# Minibinder variants against a Pseudonocardiaceae FAD-binding protein

The target is an FAD-binding domain-containing protein from Pseudonocardiaceae.

Target sequence: MRILISGASIAGPSLAYWLARQGTEVTLVERAAGRRLGGAPIDIRAEAVELTAKMGLLDAVEAVRGNTRGIVFVDADGAEAQTIPNTDDHDIELYRGELVRILTDATKDEVEYIYGDGVTALHDDGAGVDVEFARGAPRRFDLVFGADGLHSQVRRLTFGPEQEFLRHVGVYVAIFPCDPALGKPDWGLMRQTPGRLVGVYSFRGTGKAAFMFRAPRLDYDYRDIGRQKNLLRETFADHGWIVPQLLDGALDTEDFYFDSVSQVDLPSWSRGRIALIGDAAACPSPLTGMGTSAAMLGAAALAEALAEHTDHETAFAEYERKFRPRADEIQSMVSTGVEMLVPLRPVAT

Starting binder: EKLSLEELFSIVLFSLYLEGNSDYYTEKVMKDAREMYKLYEELVAAKLNKTWSDEDEKKYKRVERLFKKLFKAARKRIREIKSGKN

Co-folded model of the target and the binder:
């Protein structure tokens, strides 16, 4: 059996790990020219930590985990007001790119990785899937999995335009590198103002800025980085403290993430020989803190279903039956998460 | 294990939300919220001082129950506010 996975972030390589060990011939395709080694800190939670251990990867993850000492809320001038000390580290915090590296390193000798390319067409004829790529020659696979995130191309090609399935939760997020000297070593600093949040994380000698703000759905090309940076600057123009320096740093970085905080609401996660995993299927939004754990757990659930059922339609139905209640539970937390992270009435000033 | 940074962050953020929006909630809800926060502070101290006991285990279970109860009330109230109900 030959399987194509579109997307080499967390969900794709997680699925590839299990499928390769089941004797499946796996190809991963990723639009990025290579592995991204940066990104925001992410968390591997409780049951996903256990899964990481079952994969034989816990030591590798522990070697790169952060030593975050806590989170401090600050006032308008950066004075510390509320401190949340880290009292336990059972959950594992690390940069997303480090987890990608660990997962891909664990599978690179068994799985074909193709970077700098992407799926442009899918033709399921009932016996297999003919796949067209942006750069490479067409290929045929038995099954195709979309692990290509919130703006999934596989989902678009299979189920239709994303505006039918994406639900804007009323918040935008920006994440980009910053000078770690603007922060506090091994601490997160946060400031809430009405409907807005700015944070600075100093993590393993690097700095990351995170901005969140409430807004209705904005009509813009999500690929227009210049517009994104201008919108961010305009929204936080009245902020003091270190925020002007953070915004100045945003202008020059190529490592700039900006998007609507959205959830994916699909009535079915599969059609024919094509299925979705991770954020492509059921993005919970970053407000839940569960995106990475859900991606890993969902991939394991699909791999288990494929091992238990030779019929792909039965396997995909079982995958969805088992994991959708968990995905729905995680997604249900978001409206309260918005009120908690970006309250219209913050207490600290 | 218990009192992960994410759990502590969630408890504090939720407590701050409730205090900033106390006029949307009953005196009973706010009493429960303040009990949860007080217990949270005691549990953090027990963890940092390495004095966690069976009594702290009971406090932790109480915080879990309070958080779930308050979270359910907040979800309901947020929906009412969005629909124009007071």
């Amino acid at each position: 059996m030959r399987i194509l996975i579109s997307g080499a972030s967390i969900a794709g390589p997680s699925l590839a790990y299990w499928l390769a060990r089941q004797g499946t011939e796996v190809t991963l395709v990723e639009r990025a020219a290579g592995r991204r080694l940066g990104g925001a800190p992410i968390d591997i939670r409780a049951e996903a930590v256990e899964l990481t251990a079952k994969m034989g990867l816990l030591d590798a993850v522990e070697a790169v985990r952060g030593n975050t000492r806590g989170i401090v809320f600050v006032d308008a001038d950066g004075a510390e007001a509320q401190t949340i000390p880290n009292t336990d580290d059972h959950d594992i915090e690390l940069y997303r790119g480090e987890l990608v590296r660990i997962l891909t390193d664990a599978t690179k000798d068994e799985v074909e990785y193709i970077y700098g390319d992407g799926v442009t067409a899918l033709h399921d004829d009932g016996a297999g899937v003919d796949v067209e790529f942006a750069r490479g020659a067409p290929r045929r696979f038995d099954l195709v999995f979309g692990a290509d995130g919130l703006h999934s191309q596989v989902r678009r090609l299979t189920f239709g335009p994303e505006q039918e399935f994406l639900r804007h939760v009323g918040v935008y997020v920006a994440i980009f590198p910053c000078d770690p000297a603007l922060g506090k070593p091994d601490w997160g600093l946060m400031r809430q103002t009405p409907g807005r949040l700015v944070g600075v994380y100093s993590f393993r000698g690097t700095g990351k800025a995170a901005f969140m703000f409430r807004a209705p759905r904005l009509d813009y090309d999500y690929r227009d980085i210049g517009r994104q940076k201008n919108l961010l600057r305009e929204t936080f123009a009245d902020h003091g403290w270190i925020v002007p320096q953070l915004l100045d740093g945003a202008l020059d970085t190529e490592d700039f993430y900006f998007d609507s905080v959205s959830q994916v609401d699909l009535p079915s996660w599969s059609r024919g020989r094509i299925a979705l995993i991770g954020d492509a299927a059921a993005c919970p939004s970053p407000l839940t803190g569960m995106g990475t754990s859900a991606a890993m757990l969902g991939a394991a659930a699909l791999a288990e279903a494929l091992a238990e059922h030779t019929d792909h339609e039965t396997a995909f139905a079982e995958y969805e039956r088992k994991f959708r209640p968990r995905a729905d539970e995680i997604q249900s937390m978001v409206s309260t998460g918005v009120e908690m992270l970006v309250p219209l009435r913050p207490v600290a000033t | 294990e218990k009192l992960s940074l994410e759990e502590l962050f969630s408890i504090v953020l939720f407590s701050l939300y409730l205090e900033g929006n106390s006029d949307y909630y009953t005196e009973k809800v706010m009493k429960d919220a303040r009990e949860m926060y007080k217990l949270y502070e005691e549990l953090v101290a027990a963890k940092l001082n390495k004095t966690w006991s069976d009594e702290d285990e009971k406090k932790y279970k109480r915080v879990e129950r309070l958080f779930k109860k308050l979270f359910k009330a907040a979800r309901k109230r947020i929906r009412e506010i969005k629909s124009g109900k007071n």

Every structure and every effect on binding described here is a computational prediction, not a measurement.

## Binder helices 1 and 3

With Phe9Tyr in the starting binder, the modelled interaction gets weaker. Phe9, on helix 1, sits against the target's Ile71, Phe73, Met190 and Leu341. Tyrosine loses the Phe73 contact, and binder Tyr17 leaves target Met340. The added hydroxyl probably suits this nonpolar patch poorly, and Phe9 stays.

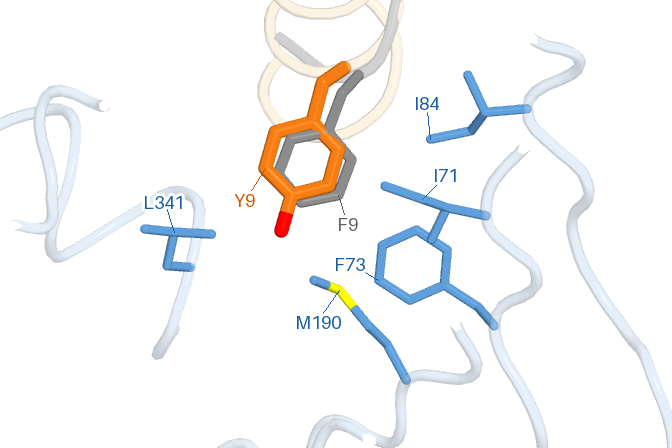
Phe9Tyr, with the old side chain in gray, the new one in orange, and target Ile71, Phe73, Met190 and Leu341 in blue. Throughout, dashed lines are the polar contacts of just the one model drawn; a bond that most other predictions lack is treated as absent in the text.

Glu6Ala + Arg75Gln gives a large predicted gain and becomes the best design so far. On helix 1, Glu6 forms a salt bridge with target Arg45, which alanine only grazes. On helix 3, Arg75 rests against target Ser332, whereas glutamine hydrogen-bonds to that residue's backbone. Either mutation could be responsible, but the salt bridge appears dispensable.

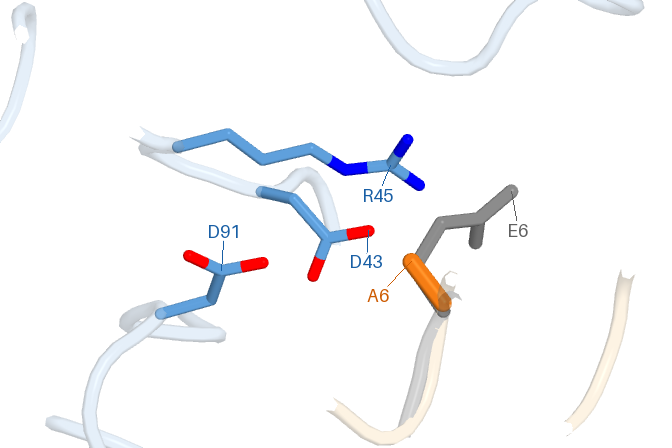
Glu6Ala beside target Asp43, Arg45 and Asp91.

## Around the target's Pro85 and Thr87

The modelled interface deteriorates with Leu5His + Val44Ile, so neither is kept. Leu5, early in helix 1, contacts target Gly70, Ile71 and Asn86, and histidine retains only Asn86. On helix 2, Ile44 adds target Thr87 to valine's contact with target Pro85. The lost leucine packing may outweigh that addition.

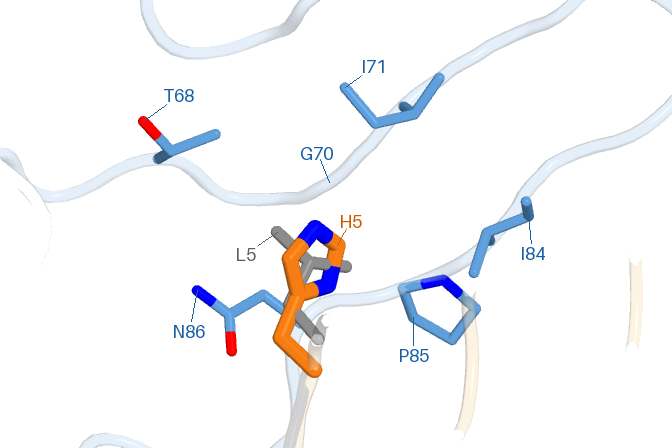
Leu5His among target Gly70, Ile71, Pro85 and Asn86.

Ser4His + Leu16Tyr is far less likely to bind, by the model, and is set aside. In the binder's N-terminal loop, Ser4 scarcely meets the target, while histidine reaches target His90. On helix 1, Tyr16 keeps leucine's contact with target Val347 and hydrogen-bonds to target Gln82. However, binder Leu3 loses its backbone hydrogen bond to target Thr87, and binder Leu5 leaves target Ile71 and Asn86. The larger side chains may unseat the binder's N-terminal end.

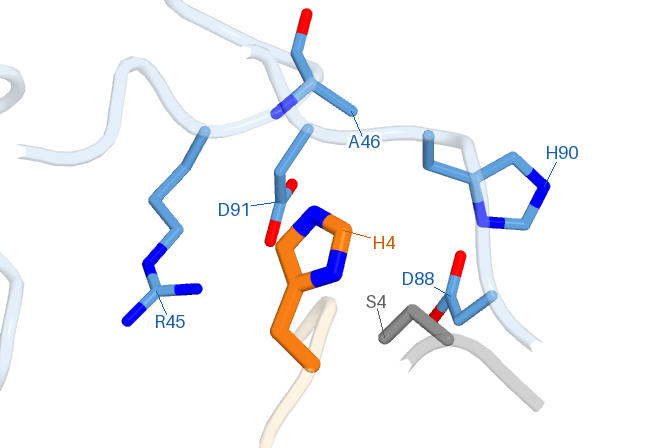
Ser4His near target Asp88, His90 and Asp91, with the old binder laid onto the new pose.

Leu5Thr + Asn21Gln brings a large predicted loss and is dropped. Thr5 makes a backbone hydrogen bond to target Asp89 but gives up target Gly70 and Ile71, and binder Phe9 loses target Phe73. Further along helix 1, Gln21 preserves asparagine's hydrogen bond to target Arg45's distant counterpart in another loop, Arg345, and adds packing there. The short, polar threonine therefore seems the likelier cause.

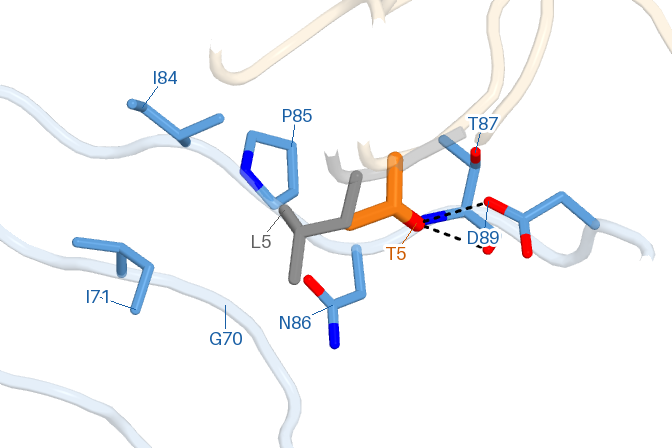
Leu5Thr with target Gly70, Ile71, Asn86 and Asp89.

Lys47Glu leaves predicted binding about the same. This charge reversal on helix 2 removes a salt bridge with target Asp88 while preserving contact with target Thr87. Binder Leu3 also loses its backbone hydrogen bond, so neither link seems essential, though a new contact between binder Lys2 and target Asp88 may compensate. Lys47 is retained.

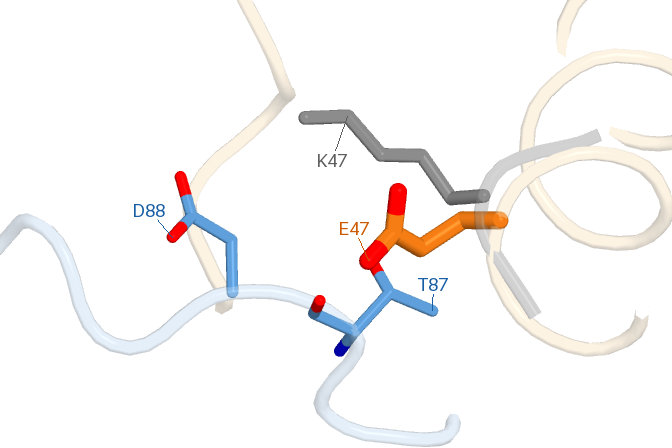
Lys47Glu next to target Thr87 and Asp88.

With Leu5Gln + Tyr17Ser, the modelled interaction gets much weaker, and the pair is discarded. Gln5 trades leucine's packing for hydrogen bonds to target Pro85 and Thr87. On helix 1, Tyr17 lies against target Glu339 and Met340, but serine finds no lasting partner. The binder shifts, and its Phe9 leaves target Phe73 and Met190. New polar links apparently do not repay the lost packing.

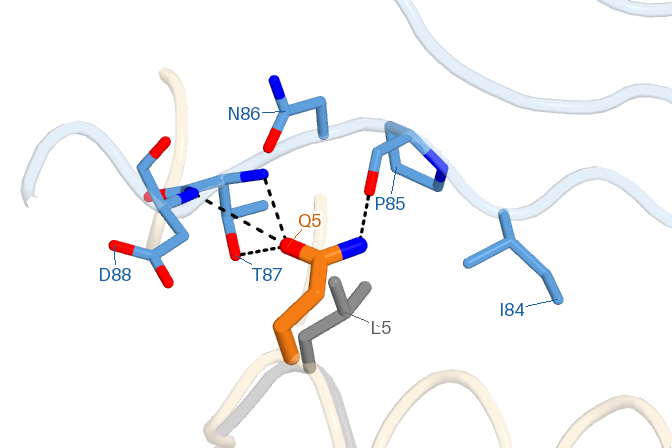
Leu5Gln near target Pro85, Asn86 and Thr87, with the old binder superposed on the new pose.

## Along helix 1 and across to helix 3

Leu16Asn improves the modelled interface and joins the best design so far. Leucine's contact with target Val347 gives way to a hydrogen bond with target Gln82, which loses its bond to binder Tyr37. A compact amide plausibly suits this polar neighbour. Tyr16 also bonds to that glutamine in a much poorer variant, so the bond alone is no guarantee: tyrosine's bulk or the accompanying Ser4His may explain the difference.

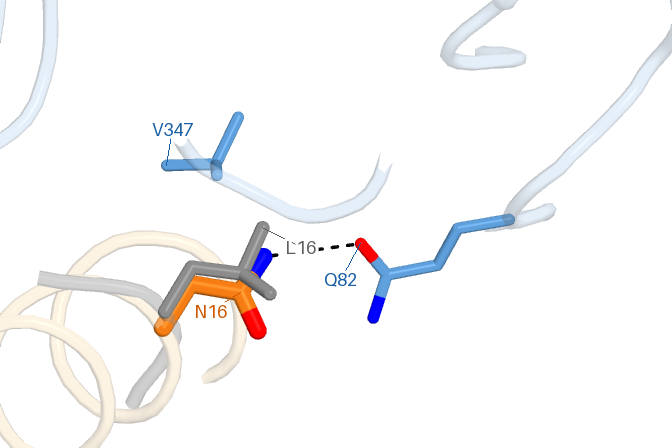
Leu16Asn with target Gln82 and Val347.

Ile78Val makes little difference to the modelled interaction and is not adopted. Shortening this helix 3 side chain removes contact with target Thr336 and keeps target Glu339, suggesting that the extra methyl group contributes little.

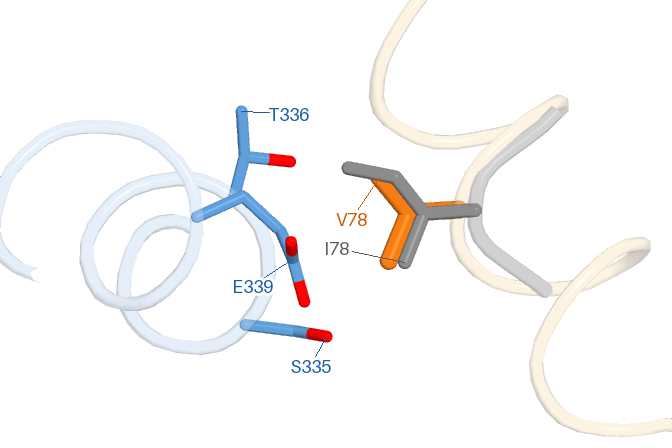
Ile78Val facing target Ser335, Thr336 and Glu339.

A large predicted loss follows from Leu5Lys + Leu13Glu, so both leucines stay. Lys5 forms salt bridges with target Asp43 and Glu93 but abandons target Gly70 and Ile71. Leu13, midway along helix 1, nestles against target Phe73, Met340 and Leu341, and glutamate loses the last of these. A charge among such nonpolar side chains is probably costly, although the two mutations cannot be separated here.

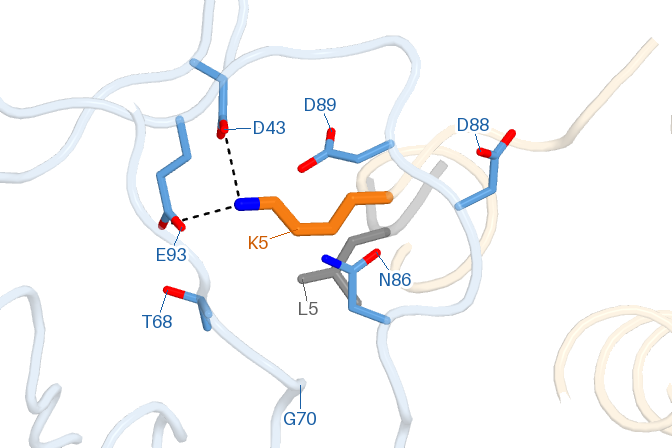
Leu5Lys among target Asp43, Gly70, Asn86 and Glu93.

Asn21Glu + Asp23Glu is about as likely to bind, by the model, as the best design so far, which stands. Asn21 by now only brushes target Arg345, while Asp23 forms a salt bridge with it. In the variant, Glu21 takes over that bridge and Glu23 has no stable contact. The charge pairing seems simply to move along helix 1.

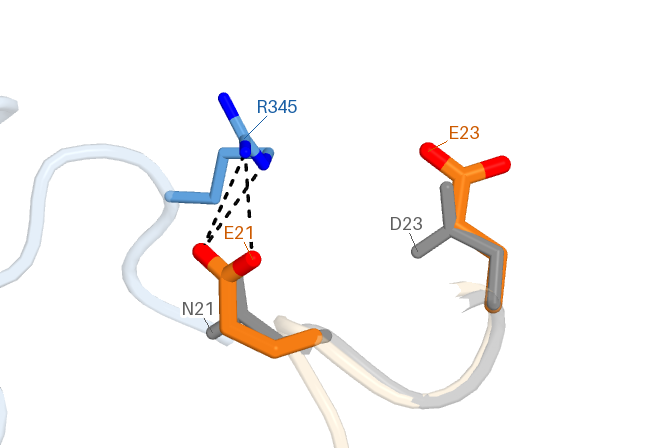
Asn21Glu + Asp23Glu around target Arg345.

## The binder's N-terminal end and helix 3

The modelled interaction gets weaker with Ser4His + Phe9Ala, and neither is carried forward. His4 hydrogen-bonds to target Asp88 and Asp91, which serine hardly reaches. Ala9 loses all of phenylalanine's hydrophobic packing, and binder Leu13 parts from target Leu341. Removing the ring is a plausible cause, though His4 may share the blame.

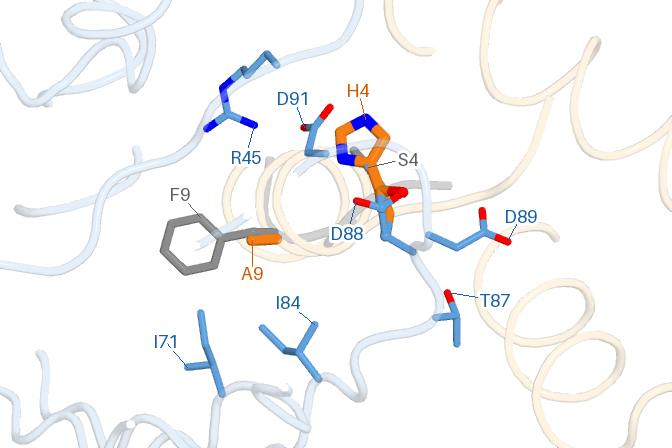
Ser4His + Phe9Ala with target Ile71, Ile84, Asp88 and Asp91.

Glu1Gly + Leu8Ser yields a predicted gain and becomes the best design so far. Glu1, at the binder's tip, has no persistent contact, and glycine only skims target Asp88 and His90. On helix 1, Leu8 and Ser8 alike make marginal contact with target Ile84 and Pro85. Binder Phe14 newly meets target Thr336, but the contacts do not clearly explain the gain.

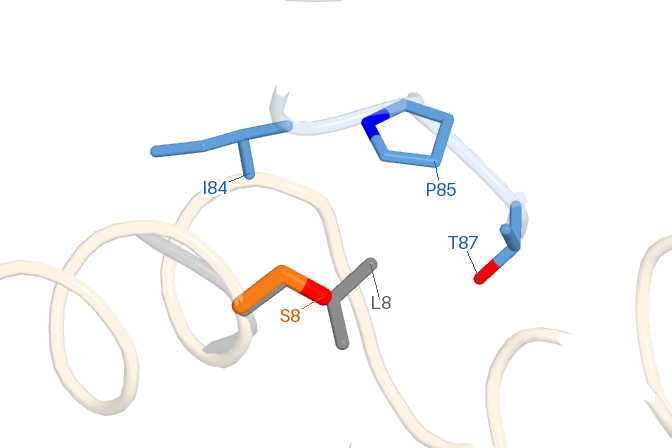
Leu8Ser beside target Ile84, Pro85 and Thr87.

With Ala6Val + Ile78Val, the modelled interface holds roughly level, and the pair is not kept. Ala6 now rests against target Arg45, as does valine. Val78 exchanges target Thr336 for Ser335 while keeping Glu339. Both positions seem to tolerate a modest change in nonpolar size.

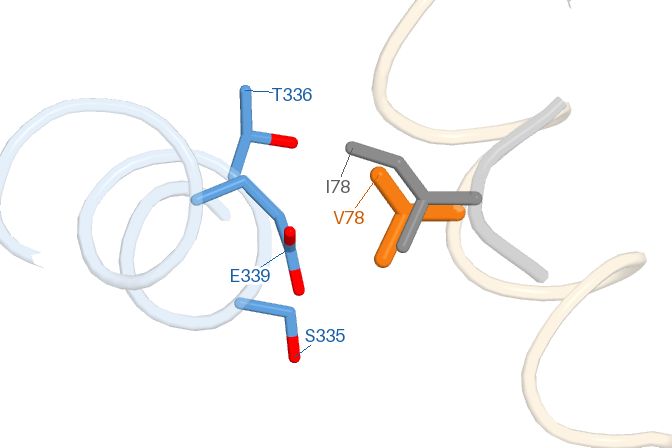
Ile78Val alongside target Ser335, Thr336 and Glu339.

Leu5Thr + Gln75Leu is less likely to bind, by the model, and is rejected. Thr5 keeps target Asn86 but loses target Gly70. Leucine cannot reproduce the hydrogen bond from Gln75 to the backbone of target Ser332, and binder Phe71 slips off target Met333. Either mutation could account for the decline.

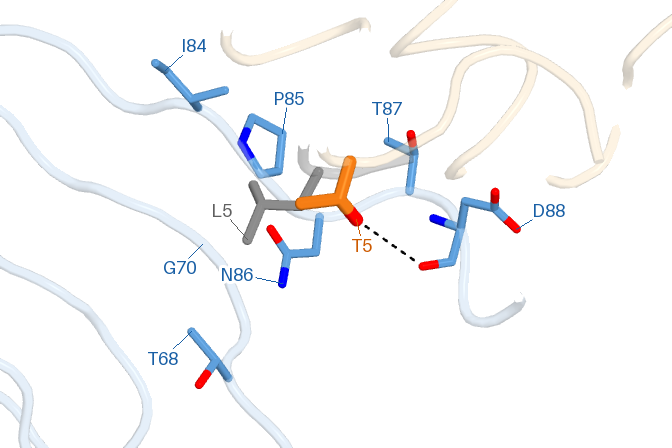
Leu5Thr near target Gly70, Asn86 and Thr87.

## The whole interface

The best design overall carries Glu1Gly + Glu6Ala + Leu8Ser + Leu16Asn + Arg75Gln. Its modelled interaction is much stronger than that of the starting binder, and its interface is predicted with confidence.

Best sequence: GKLSLAESFSIVLFSNYLEGNSDYYTEKVMKDAREMYKLYEELVAAKLNKTWSDEDEKKYKRVERLFKKLFKAAQKRIREIKSGKN

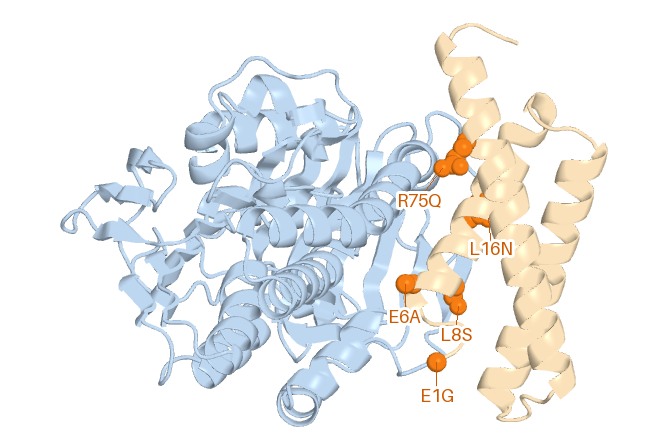
The final complex, with the target in pale blue, the binder in pale orange, and side chains that differ from the start as orange spheres.

The predictions favor a hydrophobic face on binder helix 1: phenylalanine at position 9 for target Ile71, Phe73, Met190 and Leu341, leucine at 13 near target Met340, and leucine at 5 by target Gly70 and Asn86. Binder Tyr17 probably helps at target Glu339. Of these positions, only 9 is tested alone, although every variant that replaces Leu5 shows a predicted loss.

Around that face, the model favors neutral amides: asparagine at binder position 16 for target Gln82 and, less certainly, glutamine at 75 for the backbone of target Ser332. Small residues suit binder positions 1, 6 and 8, isoleucine or valine serves at 78, and an acid at 21 or 23 can pair with target Arg345. The changes to avoid are polar or charged side chains on the hydrophobic face, loss of the Phe9 ring, and possibly histidine at binder position 4. Extra hydrogen bonds and salt bridges bring no predicted gain in variants that give up the central packing.